# Side-chain requirements of a minibinder for a Burkholderiales N-acetyltransferase

The target, an N-acetyltransferase from Burkholderiales, has the sequence: MNEHKAQDRIVHEASPTHGVFFIEREGTRVAELTYQRGPKFATIDHTWVDDAMRGTGAGRRLVDAAVAWARTEQVKLRPVCSFARAVLQRVPEYSDVL

The starting design is a 75-residue minibinder: QSRELYERYERIYLKYKELFDKMKTEDEVEELWVKFVKEMTKAGRPSKDKRLFLDLGYKEVMKVVARIKLKKALQ

The predicted pose of the binder on its target:
């Protein structure tokens, strides 16, 4: 069990119409966040964290990655899933992507 | 794959396709798109059928946005 050499890496797979940020461990996806592109907004519609990843901050890290991406792409985020909504509503530094 | 879920996604898509066609501004289209995604999210979990109708909805949105932009350019 070699869990301390680095943070789990977040991978972003994007197409023009939607995308996913995810974390893998040993070839198995253990957390993910998806979004659907509109003309100006990306709507976050799904956030999932495997039970094995509870307490690691994986869900928050996925939202953080989506925010960084939104800033780079100059898009706004609209969360329709409850987890992403809670993070985006409660972190004042993220108001610029709403 | 449930036929019921497929038909549910299809009904949502057809409803929103008709609503998108009535929008006059890009802001209206954007707000309606968020509502469409929200309804699709509530209708069921991610699947290839949901992906299909989300893609069809997006194509409809882009057609409507292009029409709105053209109309503004001709004024």
């Amino acid at each position: 069990m070699n869990e301390h050499k680095a943070q789990d890496r977040i991978v972003h797979e994007a197409s023009p119409t939607h995308g996913v940020f995810f974390i893998e461990r040993e070839g198995t996806r253990v957390a993910e966040l998806t979004y659907q592109r509109g003309p100006k907004f990306a709507t976050i519609d799904h956030t999932w964290v495997d039970d094995a990843m509870r307490g690691t901050g994986a869900g928050r890290r996925l939202v953080d990655a989506a925010v960084a991406w939104a800033r780079t792409e100059q898009v706004k985020l609209r969360p329709v899933c409850s987890f992403a909504r809670a993070v985006l509503q409660r972190v004042p530094e993220y108001s610029d992507v709403l | 794959q449930s036929r019921e879920l497929y038909e549910r996604y299809e009904r949502i898509y057809l409803k929103y396709k008709e609503l998108f066609d009535k929008m006059k501004t890009e802001d209206e289209v954007e707000e309606l798109w968020v509502k469409f995604v929200k309804e699709m999210t509530k209708a069921g979990r991610p699947s290839k059928d949901k992906r299909l109708f989300l893609d069809l909805g997006y194509k409809e949105v882009m057609k409507v946005v292009a029409r709105i932009k053209l109309k503004k350019a001709l004024q």

The site on the target comprises the strand residues His18, Gln36, Arg37, Phe41, Thr43, Asp45, His46 and Arg78, and the loop residues Pro16, Thr17, Gly38, Pro39, Lys40 and Val80. The binder meets it with its second and third helices and the loop between them. All structures and outcomes here are computed, and no affinity has been measured. Each mutant carries one swap in the binder and is compared with the running best, initially the starting design.

## 1. Glutamate 30 to serine

Glu30, in the binder's second helix, lies against the target's Pro39, Lys40 and Phe41, hydrogen bonding to the backbone of the latter two. With serine in place, the binder is predicted to bind better, and this mutant becomes the running best.

Ser30 still touches Lys40 and Phe41, without the hydrogen bonds. The binder's Glu31 and Val34 now reach Phe41, and its Trp33 reaches Pro39, suggesting that a shorter side chain lets the helix settle closer.

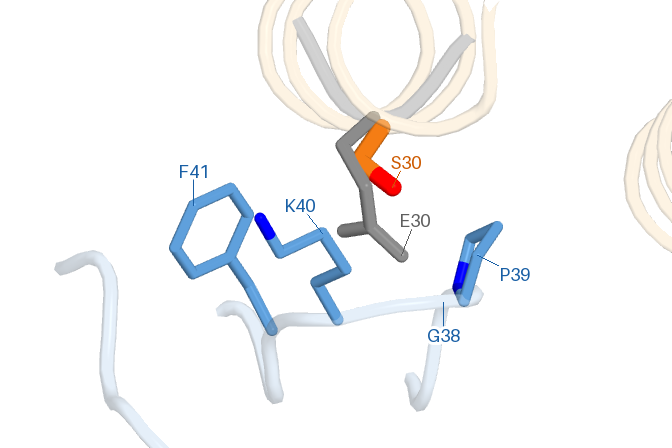
Glutamate 30 (gray) to serine (orange), with the target's Gly38, Pro39, Lys40 and Phe41 in blue. Here and below, any dashes link polar atoms that lie close in one sampled model; the text follows the consensus of the predictions, so the two can differ.

## 2. Valine 37 to glutamate

Val37, further along the same helix, rests on the target's Gln36, Thr43 and Asp45. The glutamate mutant is predicted to fall far short of the running best.

The model finds no reliable placement for this binder. A longer, charged side chain may be hard to bury here, particularly beside the negative Asp45.

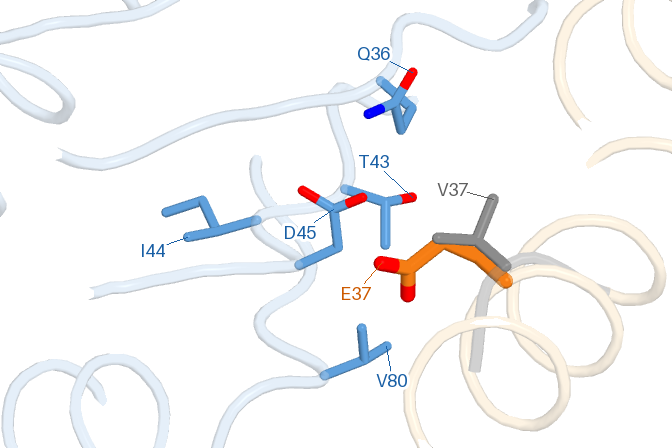
Valine 37 to glutamate, overlaid on the earlier design's pose, near the target's Gln36, Thr43 and Asp45.

## 3. Valine 37 to alanine

Alanine removes two methyl groups from the valine that covers the target's Gln36, Thr43 and Asp45. According to the model, this greatly diminishes binding.

Ala37 reaches only Thr43. New contacts from the binder's Val34, Thr41 and Arg51 apparently cannot make up for the lost bulk.

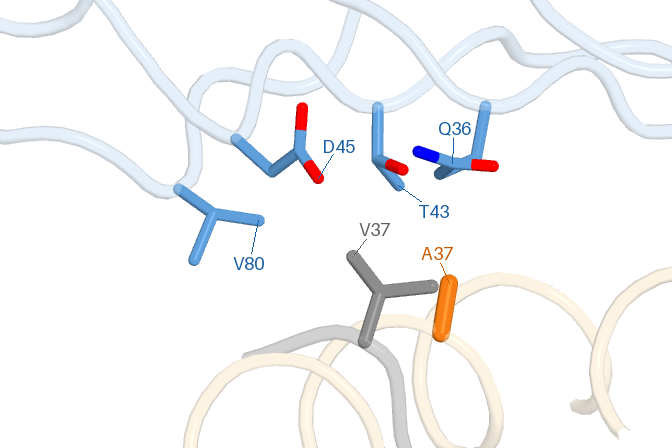
Valine 37 to alanine, with the target's Gln36, Thr43, Asp45 and Val80.

## 4. Arginine 51 to serine

Arg51, in the binder's third helix, leans on the target's His18 and hydrogen bonds to its Gln36. In the computational screen, serine is predicted to weaken binding severely.

Ser51 makes no lasting contact. It is probably too short to span a gap that arginine bridges with its long chain and hydrogen-bonding tip.

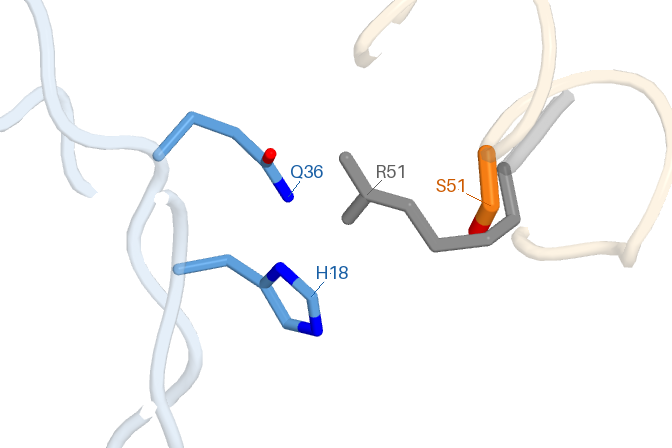
Arginine 51 to serine, beside the target's His18 and Gln36.

## 5. Proline 46 to leucine

Pro46, in the binder's connecting loop, touches the target's His46. With leucine there, predicted binding is about the same, and the swap is not kept.

Leu46 has no steady partner, which suggests that the proline's contact contributes little.

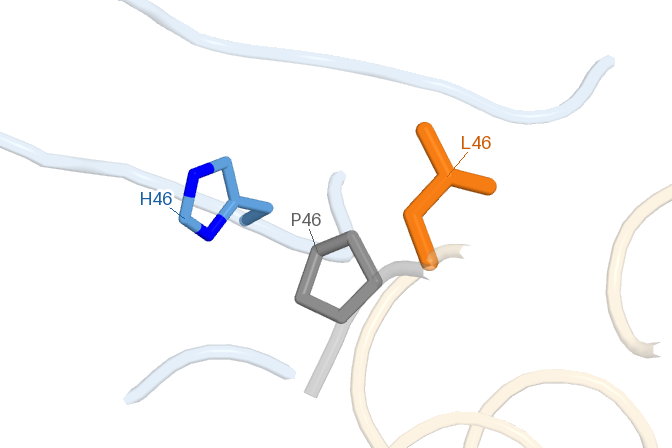
Proline 46 to leucine, near the target's His46.

## 6. Leucine 54 to valine

Leu54, in the third helix, packs against the target's Gln36. The binder carrying valine is predicted to underperform the running best.

Val54 still meets Gln36, while the binder's Glu31 loses the target's Phe41. Valine's shorter reach and lower helix propensity could each contribute.

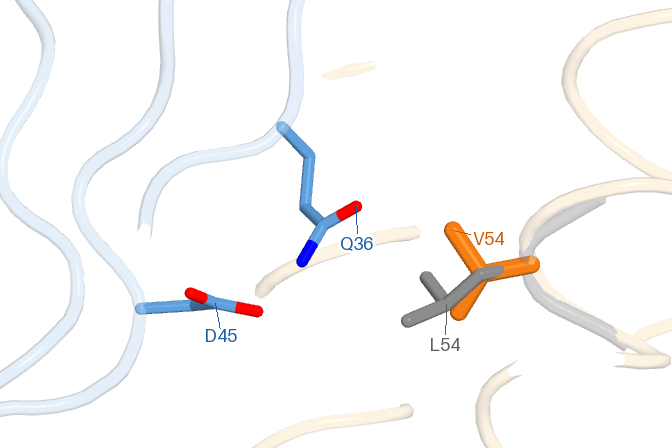
Leucine 54 to valine, with the target's Gln36 and Asp45.

## 7. Tryptophan 33 to histidine

Trp33, in the second helix, lies over the target's Arg37, Gly38 and Pro39. The model indicates that histidine enhances binding, so this mutant, which retains Ser30, becomes the running best.

His33 only grazes Arg37 and Gly38, while the binder's Glu26 gains contact with Pro39. The contacts alone do not explain the gain, though the smaller ring may relieve crowding.

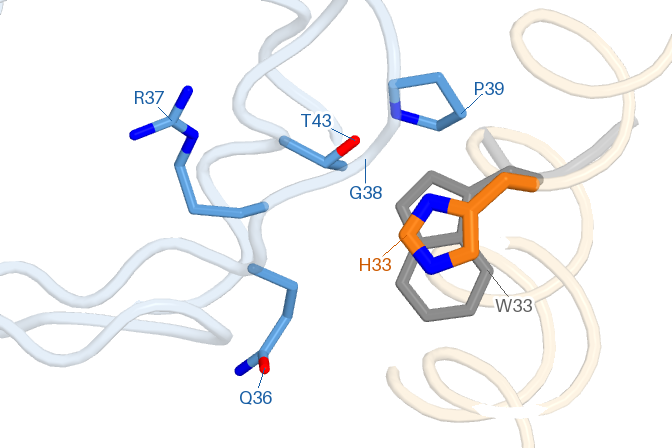
Tryptophan 33 to histidine, beside the target's Arg37, Gly38 and Pro39.

## 8. Valine 34 to glutamine

The binder's Val34 sits against the target's Phe41 and Arg78. Glutamine is predicted to weaken binding.

Gln34 keeps only Arg78. The binder's Ser30 and Glu31 also lose Phe41, and its Leu54 loses Gln36. A long polar side chain seems a poorer partner for the aromatic ring than compact, nonpolar valine.

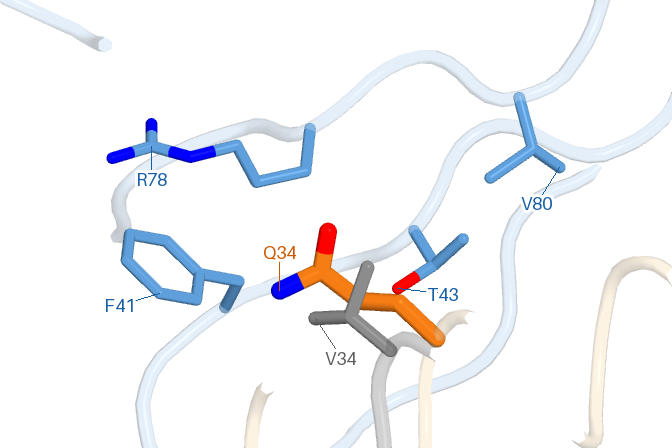
Valine 34 to glutamine, with the target's Phe41, Thr43, Arg78 and Val80.

## 9. Glutamate 31 to isoleucine

Glu31, in the second helix, contacts the target's Phe41. With isoleucine in place, the binder is expected to bind about as well as before, and glutamate stays.

Ile31 merely brushes the ring, so its nonpolar surface probably goes unused.

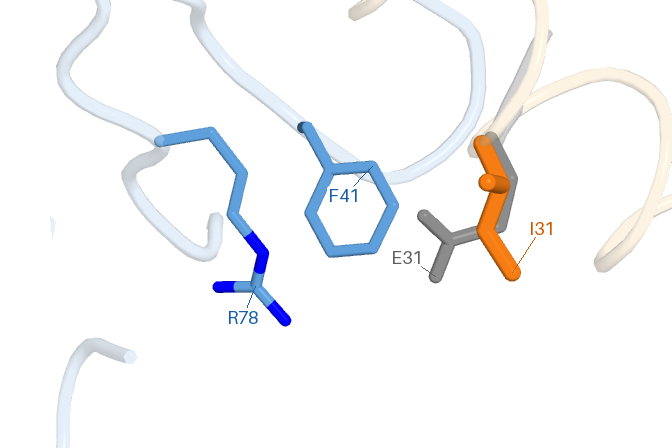
Glutamate 31 to isoleucine, near the target's Phe41 and Arg78.

## 10. Valine 65 to leucine

Val65, late in the third helix, touches the target's Pro39 in the running best. The leucine mutant roughly matches it in predicted binding and is not adopted.

Leu65 keeps that contact, and the binder's His33 closes on the target's Gly38. Either aliphatic side chain appears adequate against the proline ring.

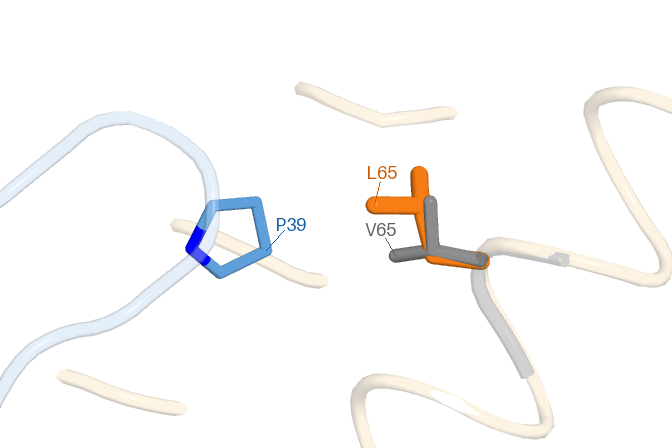
Valine 65 to leucine, against the target's Pro39.

## 11. Serine 30 to isoleucine

The binder's Ser30 lies against the target's Lys40 and Phe41. By the model's account, isoleucine sharply diminishes binding.

Ile30 meets Phe41 and Arg78 instead. The binder's Asp27 loses its salt bridge to Lys40, and its Glu26 and Glu31 lose their contacts, although residues 33, 55 and 58 gain others. The bulky, branched side chain may push the helix out of its seat.

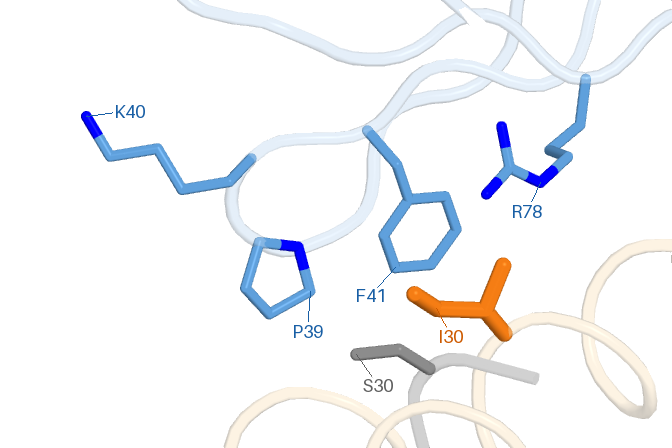
Serine 30 to isoleucine, among the target's Pro39, Lys40, Phe41 and Arg78.

## 12. Aspartate 27 to tryptophan

Asp27, early in the second helix, forms a salt bridge with the target's Lys40. Tryptophan is predicted to leave binding essentially unchanged and is not carried forward.

Trp27 rests on Phe41, while the binder's Glu26 takes over the salt bridge and its Ser30 hydrogen bonds to the Lys40 backbone. These gains may offset the contacts lost with the target's Pro39, Asp45 and Gln36.

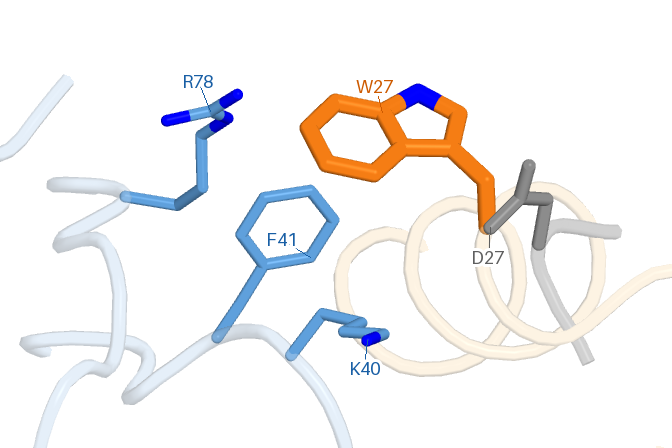
Aspartate 27 to tryptophan, with the target's Lys40, Phe41 and Arg78.

## 13. Valine 37 to serine

This swap puts a small polar residue where the binder's Val37 covers the target's Gln36, Thr43 and Asp45. With serine in place, predicted binding is far worse.

Ser37 touches only Thr43, as alanine did, and the binder's Arg51 again gains a hydrogen bond to His18. The likely fault is again an underfilled space.

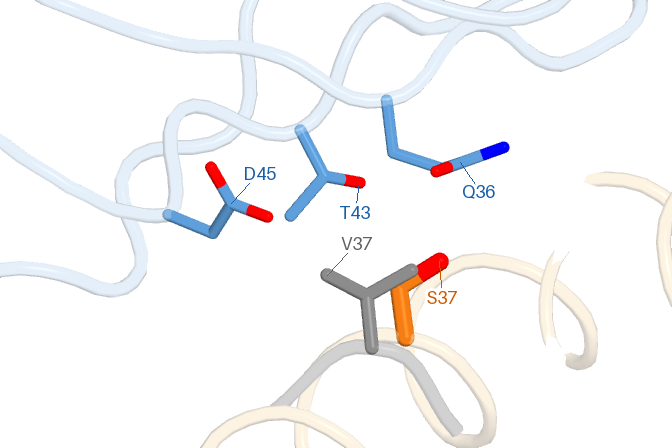
Valine 37 to serine, with the target's Gln36, Thr43 and Asp45.

## 14. Proline 46 to serine

Serine replaces the rigid loop proline that touches the target's His46. The mutant is predicted to perform on a par with the running best, which stands.

Ser46 holds no steady contact. Elsewhere, the binder's Asp55 gains a hydrogen bond to Thr17 and its Val37 loses Asp45. As with leucine, the His46 contact seems dispensable.

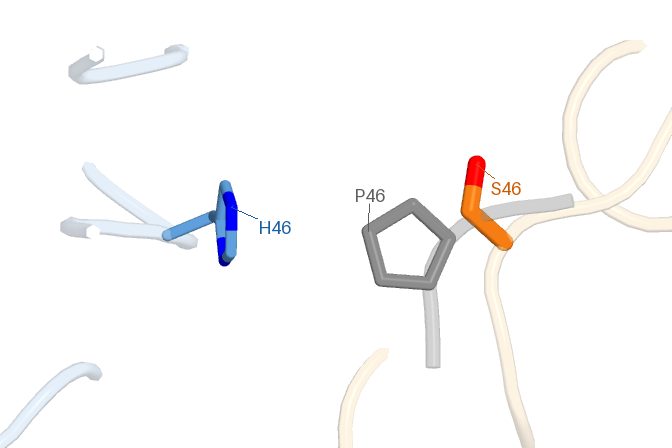
Proline 46 to serine, near the target's His46.

## 15. Valine 65 to isoleucine

Isoleucine adds one carbon to the binder's Val65, which lies on the target's Pro39. The model suggests no real effect on binding, and valine is retained.

Ile65 keeps the contact, though the binder's Glu26 leaves Pro39. Extra nonpolar bulk here again seems to offer nothing.

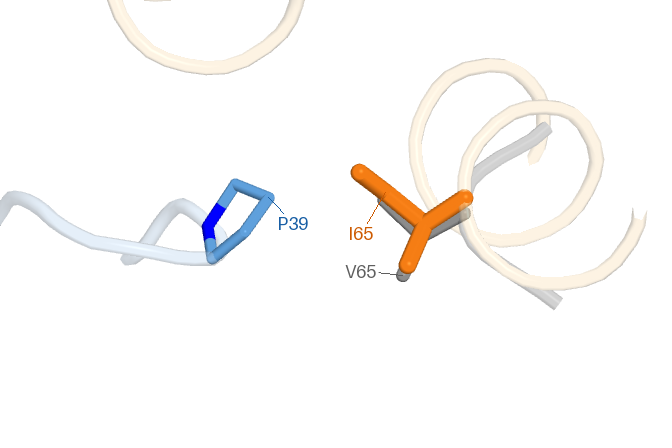
Valine 65 to isoleucine, against the target's Pro39.

## 16. Serine 30 to aspartate

Aspartate introduces a charge where the binder's Ser30 meets the target's Lys40 and Phe41. The screen predicts about the same binding, so serine stays.

Asp30 keeps both contacts. The binder's Glu26 and Val65 lose Pro39, and its Asp55 hydrogen bonds to Thr17. Since serine and aspartate fare better than glutamate or isoleucine, the position appears to suit short polar side chains, charged or not.

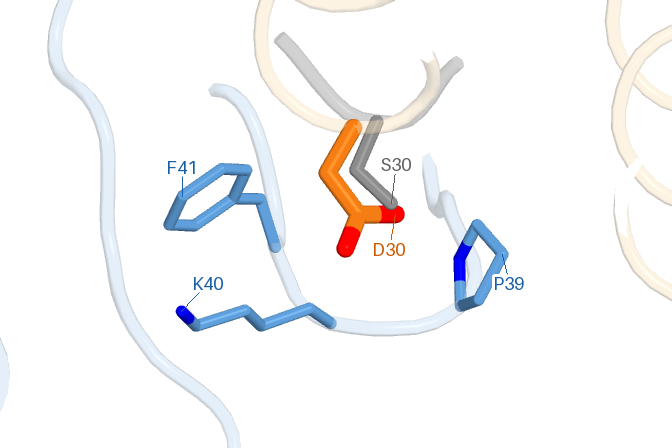
Serine 30 to aspartate, with the target's Pro39, Lys40 and Phe41.

## 17. Aspartate 55 to serine

Asp55, in the third helix, only skims the target's Thr17 and His18. With serine there, the binder is expected to bind much as before, and the swap is set aside.

Ser55 has no persistent contact, so there was probably little to lose.

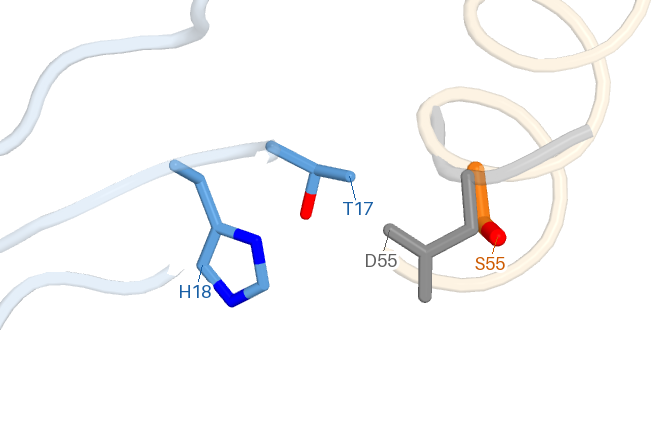
Aspartate 55 to serine, near the target's Thr17 and His18.

## 18. Valine 34 to asparagine

Asparagine is close in size to the binder's Val34, which packs against the target's Phe41 and Arg78. The mutant is predicted to bind far less well than the running best.

Asn34 keeps Arg78 and hydrogen bonds to Thr43 but, like glutamine, loses Phe41. The new bond apparently cannot replace nonpolar packing, and asparagine's low helix propensity may add to the cost.

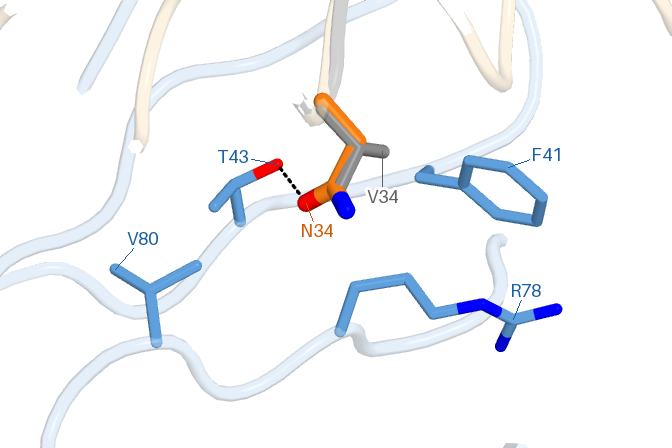
Valine 34 to asparagine, with the target's Phe41, Thr43, Arg78 and Val80.

## 19. Valine 37 to alanine, with His33 present

Alanine again replaces the valine lying on the target's Gln36, Thr43 and Asp45, now in a binder carrying His33. According to the model, binding diminishes, and the swap is not kept.

Ala37 holds Gln36 and Thr43 but not Asp45, and the binder's Glu26 loses Pro39. Retaining Gln36 may explain why the setback is milder than before.

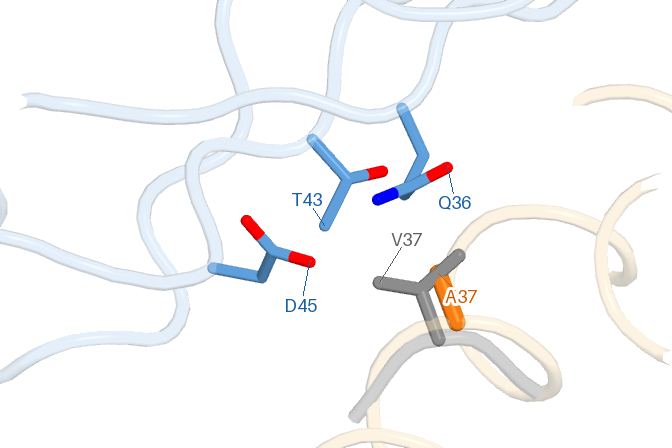
Valine 37 to alanine in the His33 binder, with the target's Gln36, Thr43 and Asp45.

## The final design and what the target favors

The best design is mutant 7, combining glutamate 30 to serine with tryptophan 33 to histidine. It is predicted to bind far better than the starting design, with a confidently modelled interface.

Its sequence is: QSRELYERYERIYLKYKELFDKMKTEDEVSELHVKFVKEMTKAGRPSKDKRLFLDLGYKEVMKVVARIKLKKALQ

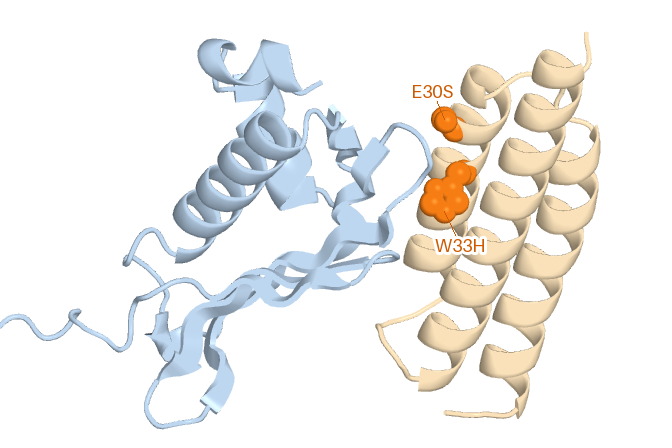
The final complex, with the target in pale blue, the binder in pale orange and the changed side chains, Ser30 and His33, as orange spheres.

The predictions favor an interface carried by binder positions 34, 37, 51 and 54. They favor a compact nonpolar valine at 34 against the target's Phe41 and Arg78, and another at 37 over Gln36, Thr43 and Asp45. Position 51 does best with arginine's reach to His18 and Gln36, and 54 with leucine against Gln36. Beside the target loop from Gly38 to Lys40, they favor less bulk: a short polar residue at 30, and histidine over tryptophan at 33.

Binder positions 27, 31, 46, 55 and 65 tolerate the swaps tried, while the contacts at 26, 38, 41, 58 and 61 are not tested directly. The predictions argue against polar amides at 34, smaller or acidic residues at 37, shortening 51 or 54, and a bulky branched side chain at 30.